A leucine flanked by acidic side chains marks the binding site on the DUF3806 domain-containing protein from Rheinheimera sp., the target of a 72-residue helical minibinder. All structures and outcomes here are computed, with predictions rather than laboratory measurements deciding how each mutation is judged.

Target sequence: MMINTTELQQLMLDSASEAVQYAAEQHQQHLDFSKESVPLLDTMLVKLHLQHKREAISKEHLFTLSHLFGAYLGQIFQQKVGGQWQQLQLGDDNPVICLCHNGKEFPFASVCYNKIVNDVALSVDAYLTQALNNATQ

Starting binder: MRRRRRSRRELRRILRRIIRAFEGAPDILEEMFERAIESGADDPLAKIVLRLIEKMEERMERAIERIERELR

Here is the predicted structure of the unmutated complex.
């Protein structure tokens, strides 16, 4: 089931704000929703990757962190080109959140998760740049 | 002003009320709550999730009040 409600949009706005507060409190980083701030997020995600390799971050924390930073990236995307959040329920699995724009789906939370867990070389700044370029074609 | 901190049992009850009142409330919110209660009260990420639940509850209350005014 796909959910695209006012409540989902409000949740994602609040989640992005919480990402800013988390970065300030836990990483002493100031996120201001500019595209130029996204390299700071890349740096934080590298730190989280290194922490995860030393001592695995719980699934619960990975889910929450990925959600928060995905919401942050998506809000930057929305401010520049628009789009709406959609939630997909995949059977018994975790809900999947994508920002949807002109028939394209951008899974910002999953990209953050992948950087932390699987591919530290993945740049979320580069991903956002490519997503914005795709949206303006 | 500062809001009074809510117990986990009270927050679970509030979340269920939101789900019942607005069928299709974001499933991800329920998933986030379930993950937060496993992390413990002092966990910064659990506190964030609890704040998200409280904000959603406030919005649902305001939406209900607006609907009631429009139906009178």
């Amino acid at each position: 089931m796909m959910i695209n409600t006012t409540e989902l949009q409000q949740l994602m706005l609040d989640s992005a704000s919480e990402a800013v507060q988390y970065a300030a409190e836990q990483h002493q980083q100031h996120l201001d929703f500019s595209k130029e701030s996204v390299p700071l997020l890349d740096t934080m995600l590298v730190k989280l990757h290194l922490q995860h390799k030393r001592e695995a971050i719980s699934k619960e924390h990975l889910f929450t962190l990925s959600h928060l930073f995905g919401a942050y990236l998506g809000q930057i995307f929305q401010q520049k080109v628009g789009g709406q959040w959609q939630q997909l329920q995949l059977g018994d699995d975790n809900p999947v959140i994508c920002l949807c724009h002109n028939g394209k789906e951008f899974p910002f939370a999953s990209v953050c998760y992948n950087k932390i867990v699987n591919d530290v070389a993945l740049s979320v700044d580069a991903y956002l740049t490519q997503a914005l370029n795709n949206a303006t074609q | 002003m500062r809001r009074r901190r809510r117990s986990r049992r009270e927050l679970r009850r509030i979340l269920r009320r939101i789900i019942r009142a607005f069928e299709g409330a974001p499933d991800i919110l329920e998933e986030m709550f379930e993950r937060a209660i496993e992390s413990g009260a002092d966990d910064p990420l659990a506190k964030i999730v609890l704040r998200l639940i409280e904000k959603m509850e406030e919005r649902m209350e305001r939406a209900i009040e607006r609907i009631e005014r429009e139906l009178r």

In the starting model, that leucine, target Leu11, lies against both binder helices. The first helix also reaches target Phe63 and Gln87, while the second runs past target Asp14 and Glu18.

Round 1 tests Gly24Ala, and with it present the binder's predicted hold on the target stays about the same. Binder Gly24, in the first helix, only grazes target Ile3, and alanine only grazes target Gln87. The added methyl group appears to find little to pack against, and glycine stays.

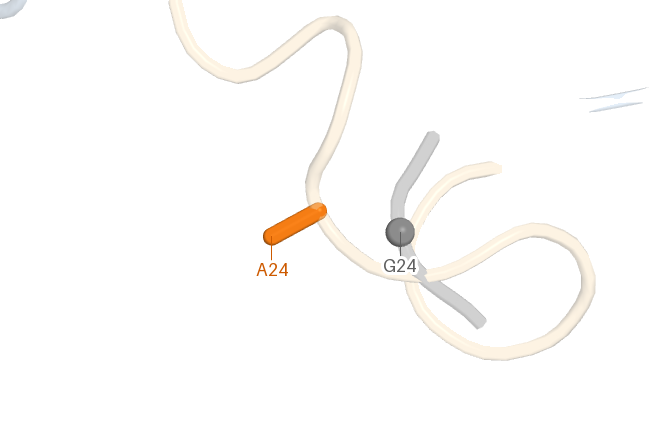
Gly24Ala, with the old residue in gray and the new in orange; target residues, blue in other close-ups, are too distant to be drawn. These views use one predicted model apiece and draw its polar contacts as dashes; the discussion ignores those that don't recur across predictions.

In round 2, the thing to know about Glu31His is that it leaves the modelled interaction essentially unchanged. Either side chain rests on target Phe63 from the first helix, suggesting that this contact does not need a negative charge. Binder Ile28 gains contact with target His67 and loses its backbone hydrogen bond to target Gln87. Glutamate is retained.

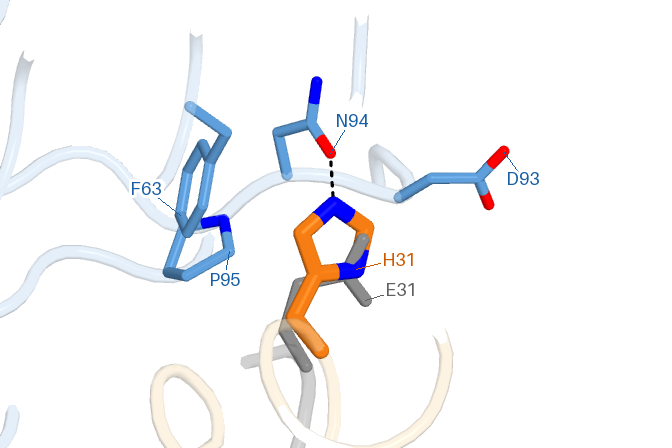
Glu31His beside target Phe63, Asp93, Asn94 and Pro95.

Round 3 considers Leu52Tyr, which greatly worsens predicted binding. Binder Leu52, on the second helix, fits against target Leu11, Asp14 and Glu18, whereas the tyrosine variant cannot be placed reliably on the target. A bulky ring with a polar tip probably does not fit this space, and the mutation is dropped.

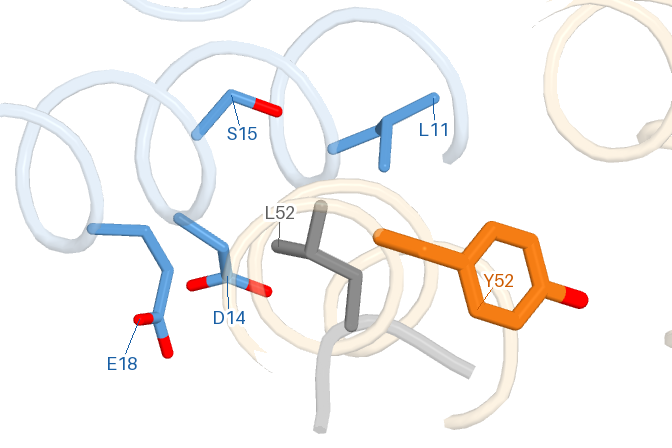
Leu52Tyr laid onto the earlier pose, with target Leu11, Asp14, Ser15 and Glu18.

Relative to the best design so far, Glu38Tyr/Leu52Asn in round 4 makes a far poorer predicted binder. Tyrosine removes a first-helix negative charge near target Glu60, while asparagine puts a polar amide where leucine met target Leu11. No dependable binding arrangement emerges, and both are discarded. Lost hydrophobic packing is a plausible cause, although the two effects cannot be separated.

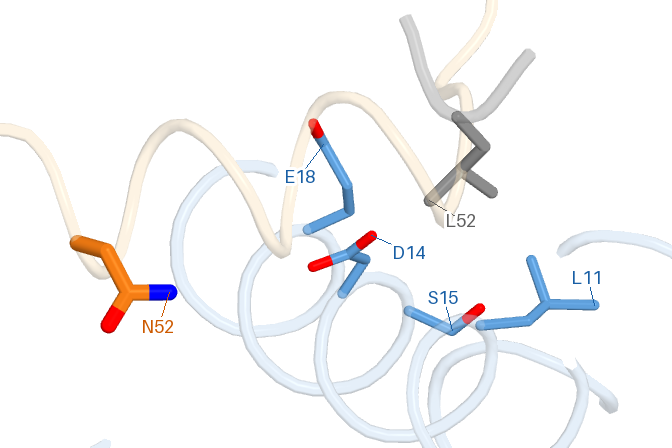
Leu52Asn overlaid on the earlier pose among target Leu11, Asp14, Ser15 and Glu18.

Provided Gly24Glu/Ala25Val is present, as in round 5, the binder's hold is predicted to tighten. Binder Glu24 lies against target Thr5, where glycine had only brushed target Ile3, and position 25 has no steady target contact before or after. Binder Arg59 also gains a salt bridge to target Glu7. The new contacts may help, as may replacing a flexible glycine in a helix, but neither mutation can be credited alone. Both are carried forward.

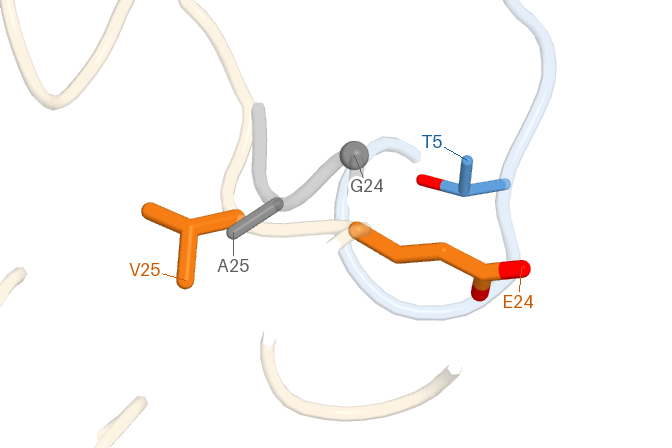
Gly24Glu/Ala25Val with target Thr5.

The main point about Met32Asp/Leu52Ile, in round 6, is that it sharply weakens the computed interaction. Binder Met32 had packed against target Phe63 and His67, and the variant's position on the target is uncertain. A short, charged aspartate probably suits that aromatic surface poorly, while isoleucine branches closer to the backbone than leucine and may fit differently beside target Leu11. Either could be responsible, and neither is kept.

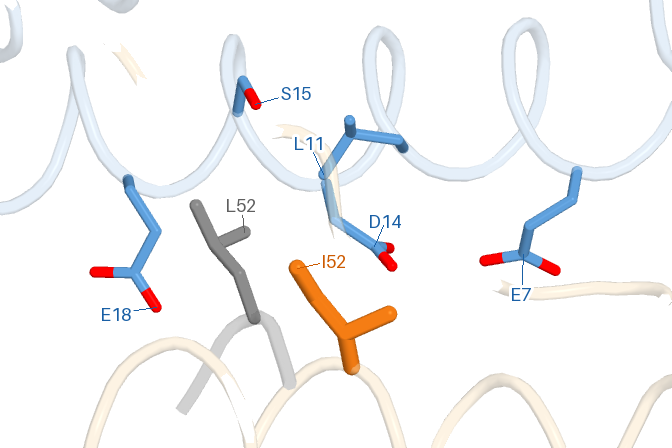
Leu52Ile laid onto the earlier pose, with target Glu7, Leu11, Asp14, Ser15 and Glu18.

For round 7, consider Pro44Glu, which worsens predicted binding. Binder Pro44, at the start of the second helix, has no steady target contact at this stage, and glutamate merely brushes target Gln26. The contacts do not explain the decline, though proline may help set the local backbone shape. Proline stays.

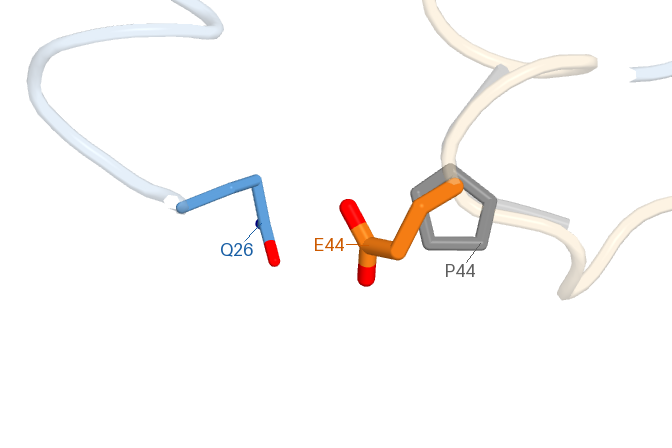
Pro44Glu near target Gln26.

Compared with the best design so far, Val49Ile in round 8 gives a poorer binder in the model. The larger second-helix side chain turns a glancing contact with target Thr64 into real packing, while binder Pro26 leaves target Glu7, Leu8 and Leu11, and binder Ile28 and Met32 move onto target Leu11. The extra bulk may disturb how the helices sit, and valine is retained.

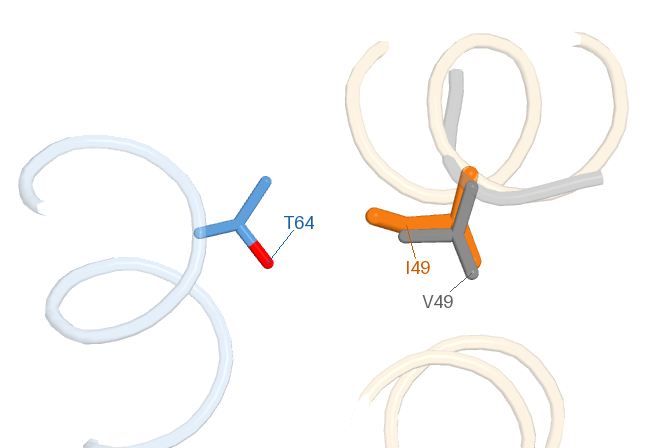
Val49Ile against target Thr64.

With Arg59Ile in place in round 9, the binder's hold is predicted to loosen drastically. Binder Arg59, on the second helix, forms salt bridges with target Glu7 and Asp14 and lies along target Gln10. Isoleucine has neither the charge nor the reach for those bridges, which probably explains why no reliable complex is modelled. Arginine stays.

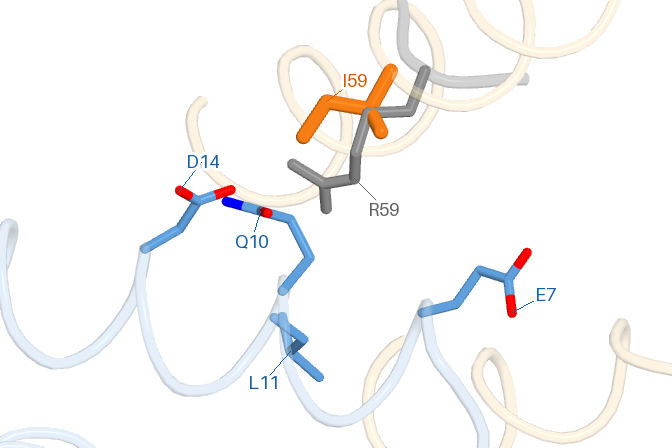
Arg59Ile with target Glu7, Gln10, Leu11 and Asp14.

In round 10, the thing to know about Ile48Leu is that it severely weakens the predicted interaction. Binder Ile48 sits against target Glu18 and Leu68, and the leucine variant has no well-defined placement. The two side chains match in size and are similarly hydrophobic, so this second-helix position appears sensitive to shape. The mutation is not adopted.

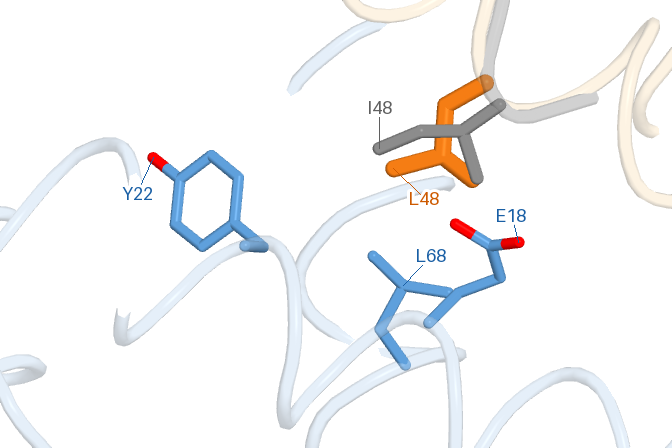
Ile48Leu among target Glu18, Tyr22 and Leu68.

Round 11 considers Asp43Glu/Lys55Glu, which makes computed binding far worse. Binder Asp43, in the loop between the helices, hydrogen-bonds to target His61, and binder Lys55 lies against target Asp14. Lengthening the aspartate may misalign its bond, while reversing the lysine's charge may repel target Asp14 and Glu18. With no trustworthy model of the complex and no single mutants, the cause remains open, and both are dropped.

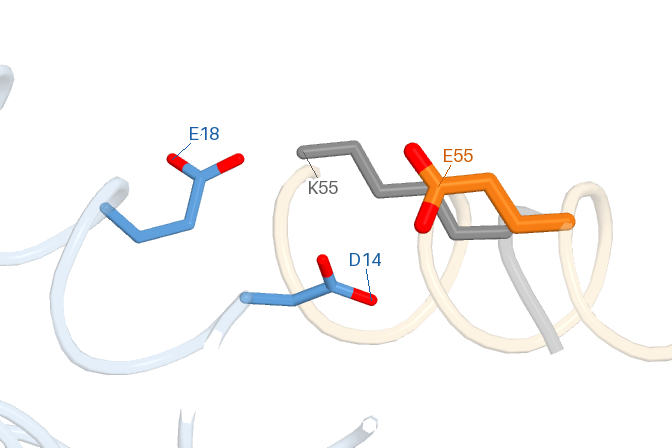
Lys55Glu superimposed on the earlier pose, beside target Asp14 and Glu18.

Relative to the best design so far, Ile48Gln/Arg51Gln in round 12 yields a much poorer predicted binder. One glutamine replaces the hydrophobic side chain facing target Leu68, and the other removes the positive charge paired with target Glu18. The variant cannot be positioned with confidence and is set aside. Round 10 suggests that losing isoleucine could suffice, so the value of the salt bridge is unresolved.

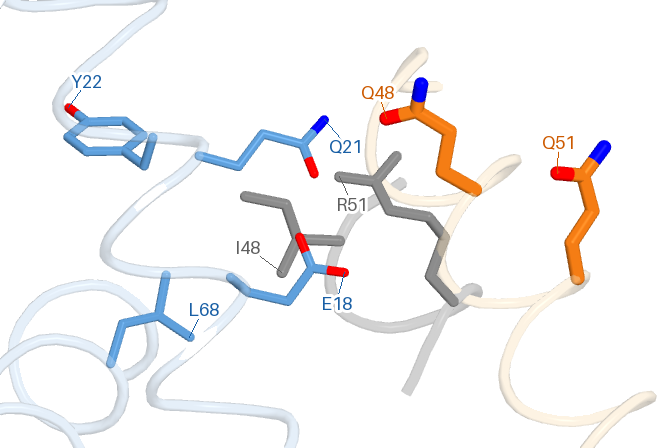
Ile48Gln/Arg51Gln laid onto the earlier pose, with target Glu18, Gln21, Tyr22 and Leu68.

Once Met32Ala is present, in round 13, the modelled hold loosens. Methionine reached target Phe63 and His67 from the first helix, whereas alanine only skims target Thr64. The binder shifts, and its Arg35 gains a salt bridge to target Glu60, which apparently does not make up for the lost packing on the aromatic rings. Methionine is kept.

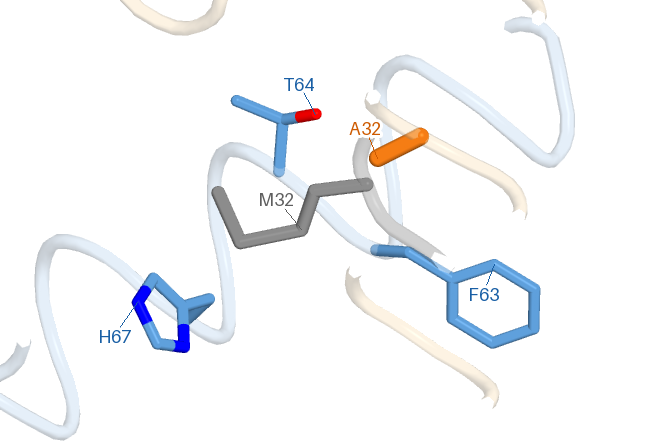
Met32Ala with target Phe63, Thr64 and His67.

The finding for Leu29Ala, in round 14, is that it weakens the predicted interaction. Binder Leu29 meets target Leu11 from the first helix, but alanine makes no lasting contact, and binder Pro26 loses touch with the same residue. Covering this target leucine with a sizeable nonpolar side chain seems useful, and the mutation is discarded.

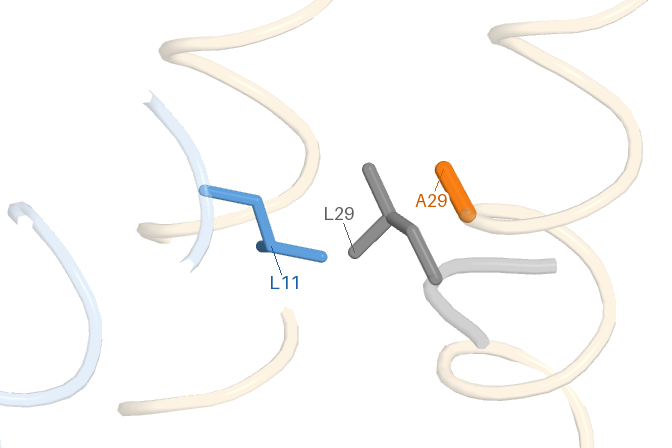
Leu29Ala beside target Leu11.

For round 15, consider Glu24Gln/Asp27Ser, which leaves predicted binding about where it was. Binder Gln24 gives up the contact with target Thr5. Binder Ser27 still hydrogen-bonds to target Gln87, though without the aspartate's packing and backbone bond. These first-helix positions appear tolerant, which casts doubt on the target Thr5 contact as the source of the gain in round 5. The pair is not carried forward.

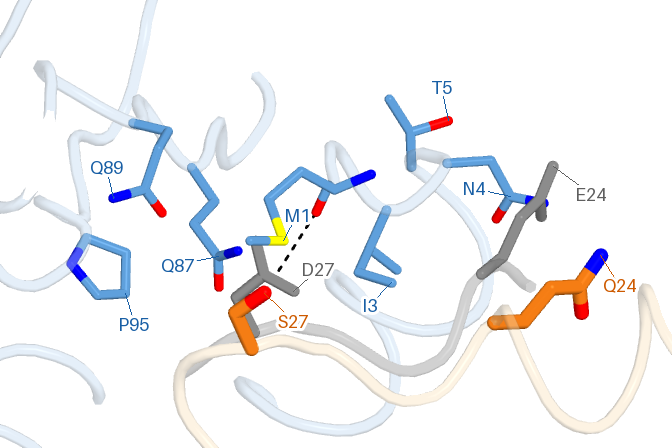
Glu24Gln/Asp27Ser with nearby target residues including Ile3, Thr5 and Gln87.

Against the best design so far, Arg35Gly in round 16 makes a far better predicted binder. Binder Arg35, in the first helix, had packed against target Glu60 and Phe63 and hydrogen-bonded to target Asn94 and the backbone of target Lys59. Glycine only grazes target Glu60 and His61. The binder shifts, bringing its Pro44 onto target Gln26 and its Met56 onto target Leu11, so removing the long side chain may allow a more favorable seating. Binder Pro26 loses the same contacts as in round 8, suggesting that their loss alone did not cause that decline. The mutation is carried forward.

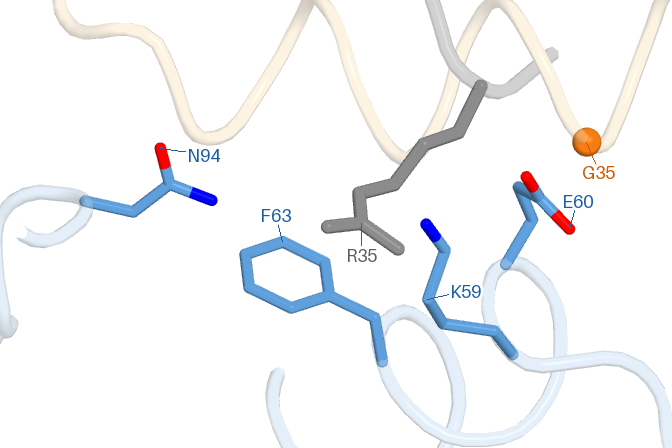
Arg35Gly with target Lys59, Glu60, Phe63 and Asn94.

Provided Ile14Glu is added, in round 17, the binder's hold is expected to tighten. Neither side chain at this first-helix position contacts the target steadily, but binder Arg17 gains packing with target Thr6 and a salt bridge to target Glu7, which binder Ala21 now also touches. The effect appears indirect, perhaps because glutamate helps orient the arginine one helical turn away. The mutation is kept.

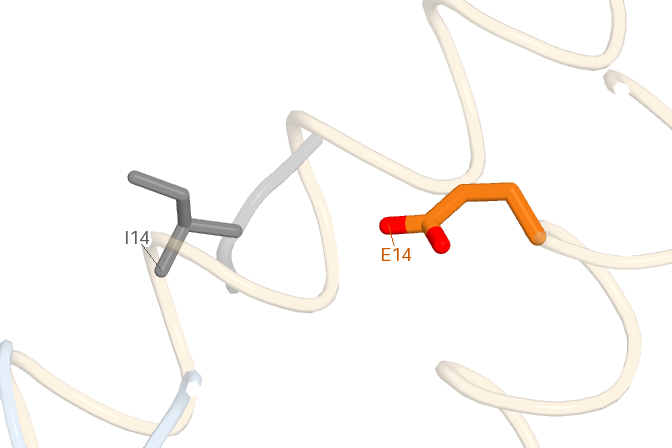
Ile14Glu, with the old binder laid onto the new pose and no target residue near enough to be drawn.

In round 18, the thing to know about Ala36Leu is that it weakens the computed interaction. Binder Ala36 lightly touches target Glu60, His61 and Thr64, and leucine presses against the latter two. Further along the same helix, binder Arg17 and Ala21 lose their new contacts. The added bulk may lever the helix away from target Thr6 and Glu7, and alanine stays.

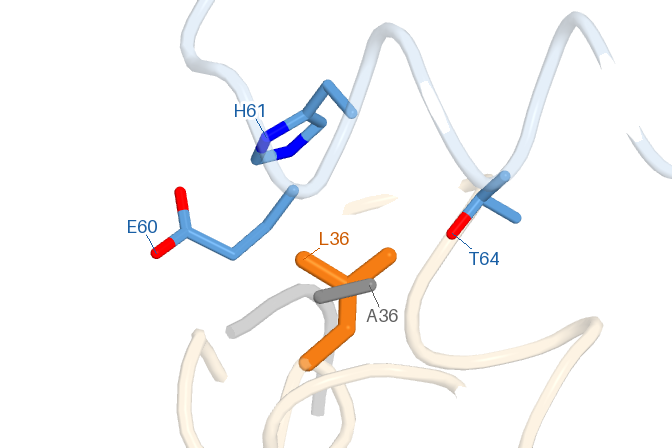
Ala36Leu with target Glu60, His61 and Thr64.

The best design overall comes from round 17 and carries Ile14Glu/Gly24Glu/Ala25Val/Arg35Gly. It is predicted to bind far better than the starting design, and its interface is modelled with confidence.

Final binder: MRRRRRSRRELRRELRRIIRAFEEVPDILEEMFEGAIESGADDPLAKIVLRLIEKMEERMERAIERIERELR

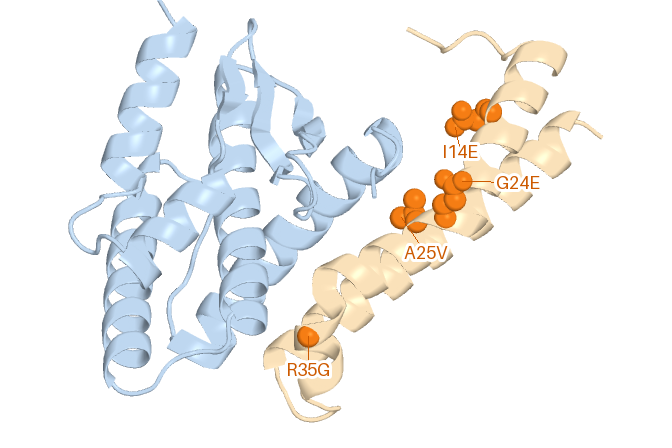
The whole final complex, with the target in pale blue, the binder in pale orange and side chains that differ from the start as orange spheres.

The predictions favor a binder with closely fitted hydrophobic side chains bordered by positive charge. On the second helix, they favor isoleucine at 48 against target Glu18, Tyr22 and Leu68, leucine at 52 against target Leu11, and arginine at 59 paired with target Asp14. On the first, they favor leucine at 29 and methionine at 32, long enough to reach target Leu11 and Phe63. In the final model, binder Arg17 also pairs with target Glu7, binder Arg51 and Lys55 with target Glu18, and binder Asp43 with target His61, while binder Phe33 and Leu45 pack around target Thr64, although none of these is tested alone.

The predictions also favor glutamate at binder position 14, the glutamate and valine pair at 24 and 25, proline at 44, and little bulk facing target Glu60 to Thr64, with glycine at 35, alanine at 36 and valine at 49. They argue against enlarging those small residues for extra contact, trimming 29 or 32 to alanine, reshaping 48 or 52, and removing positive charge opposite the target's acidic helix.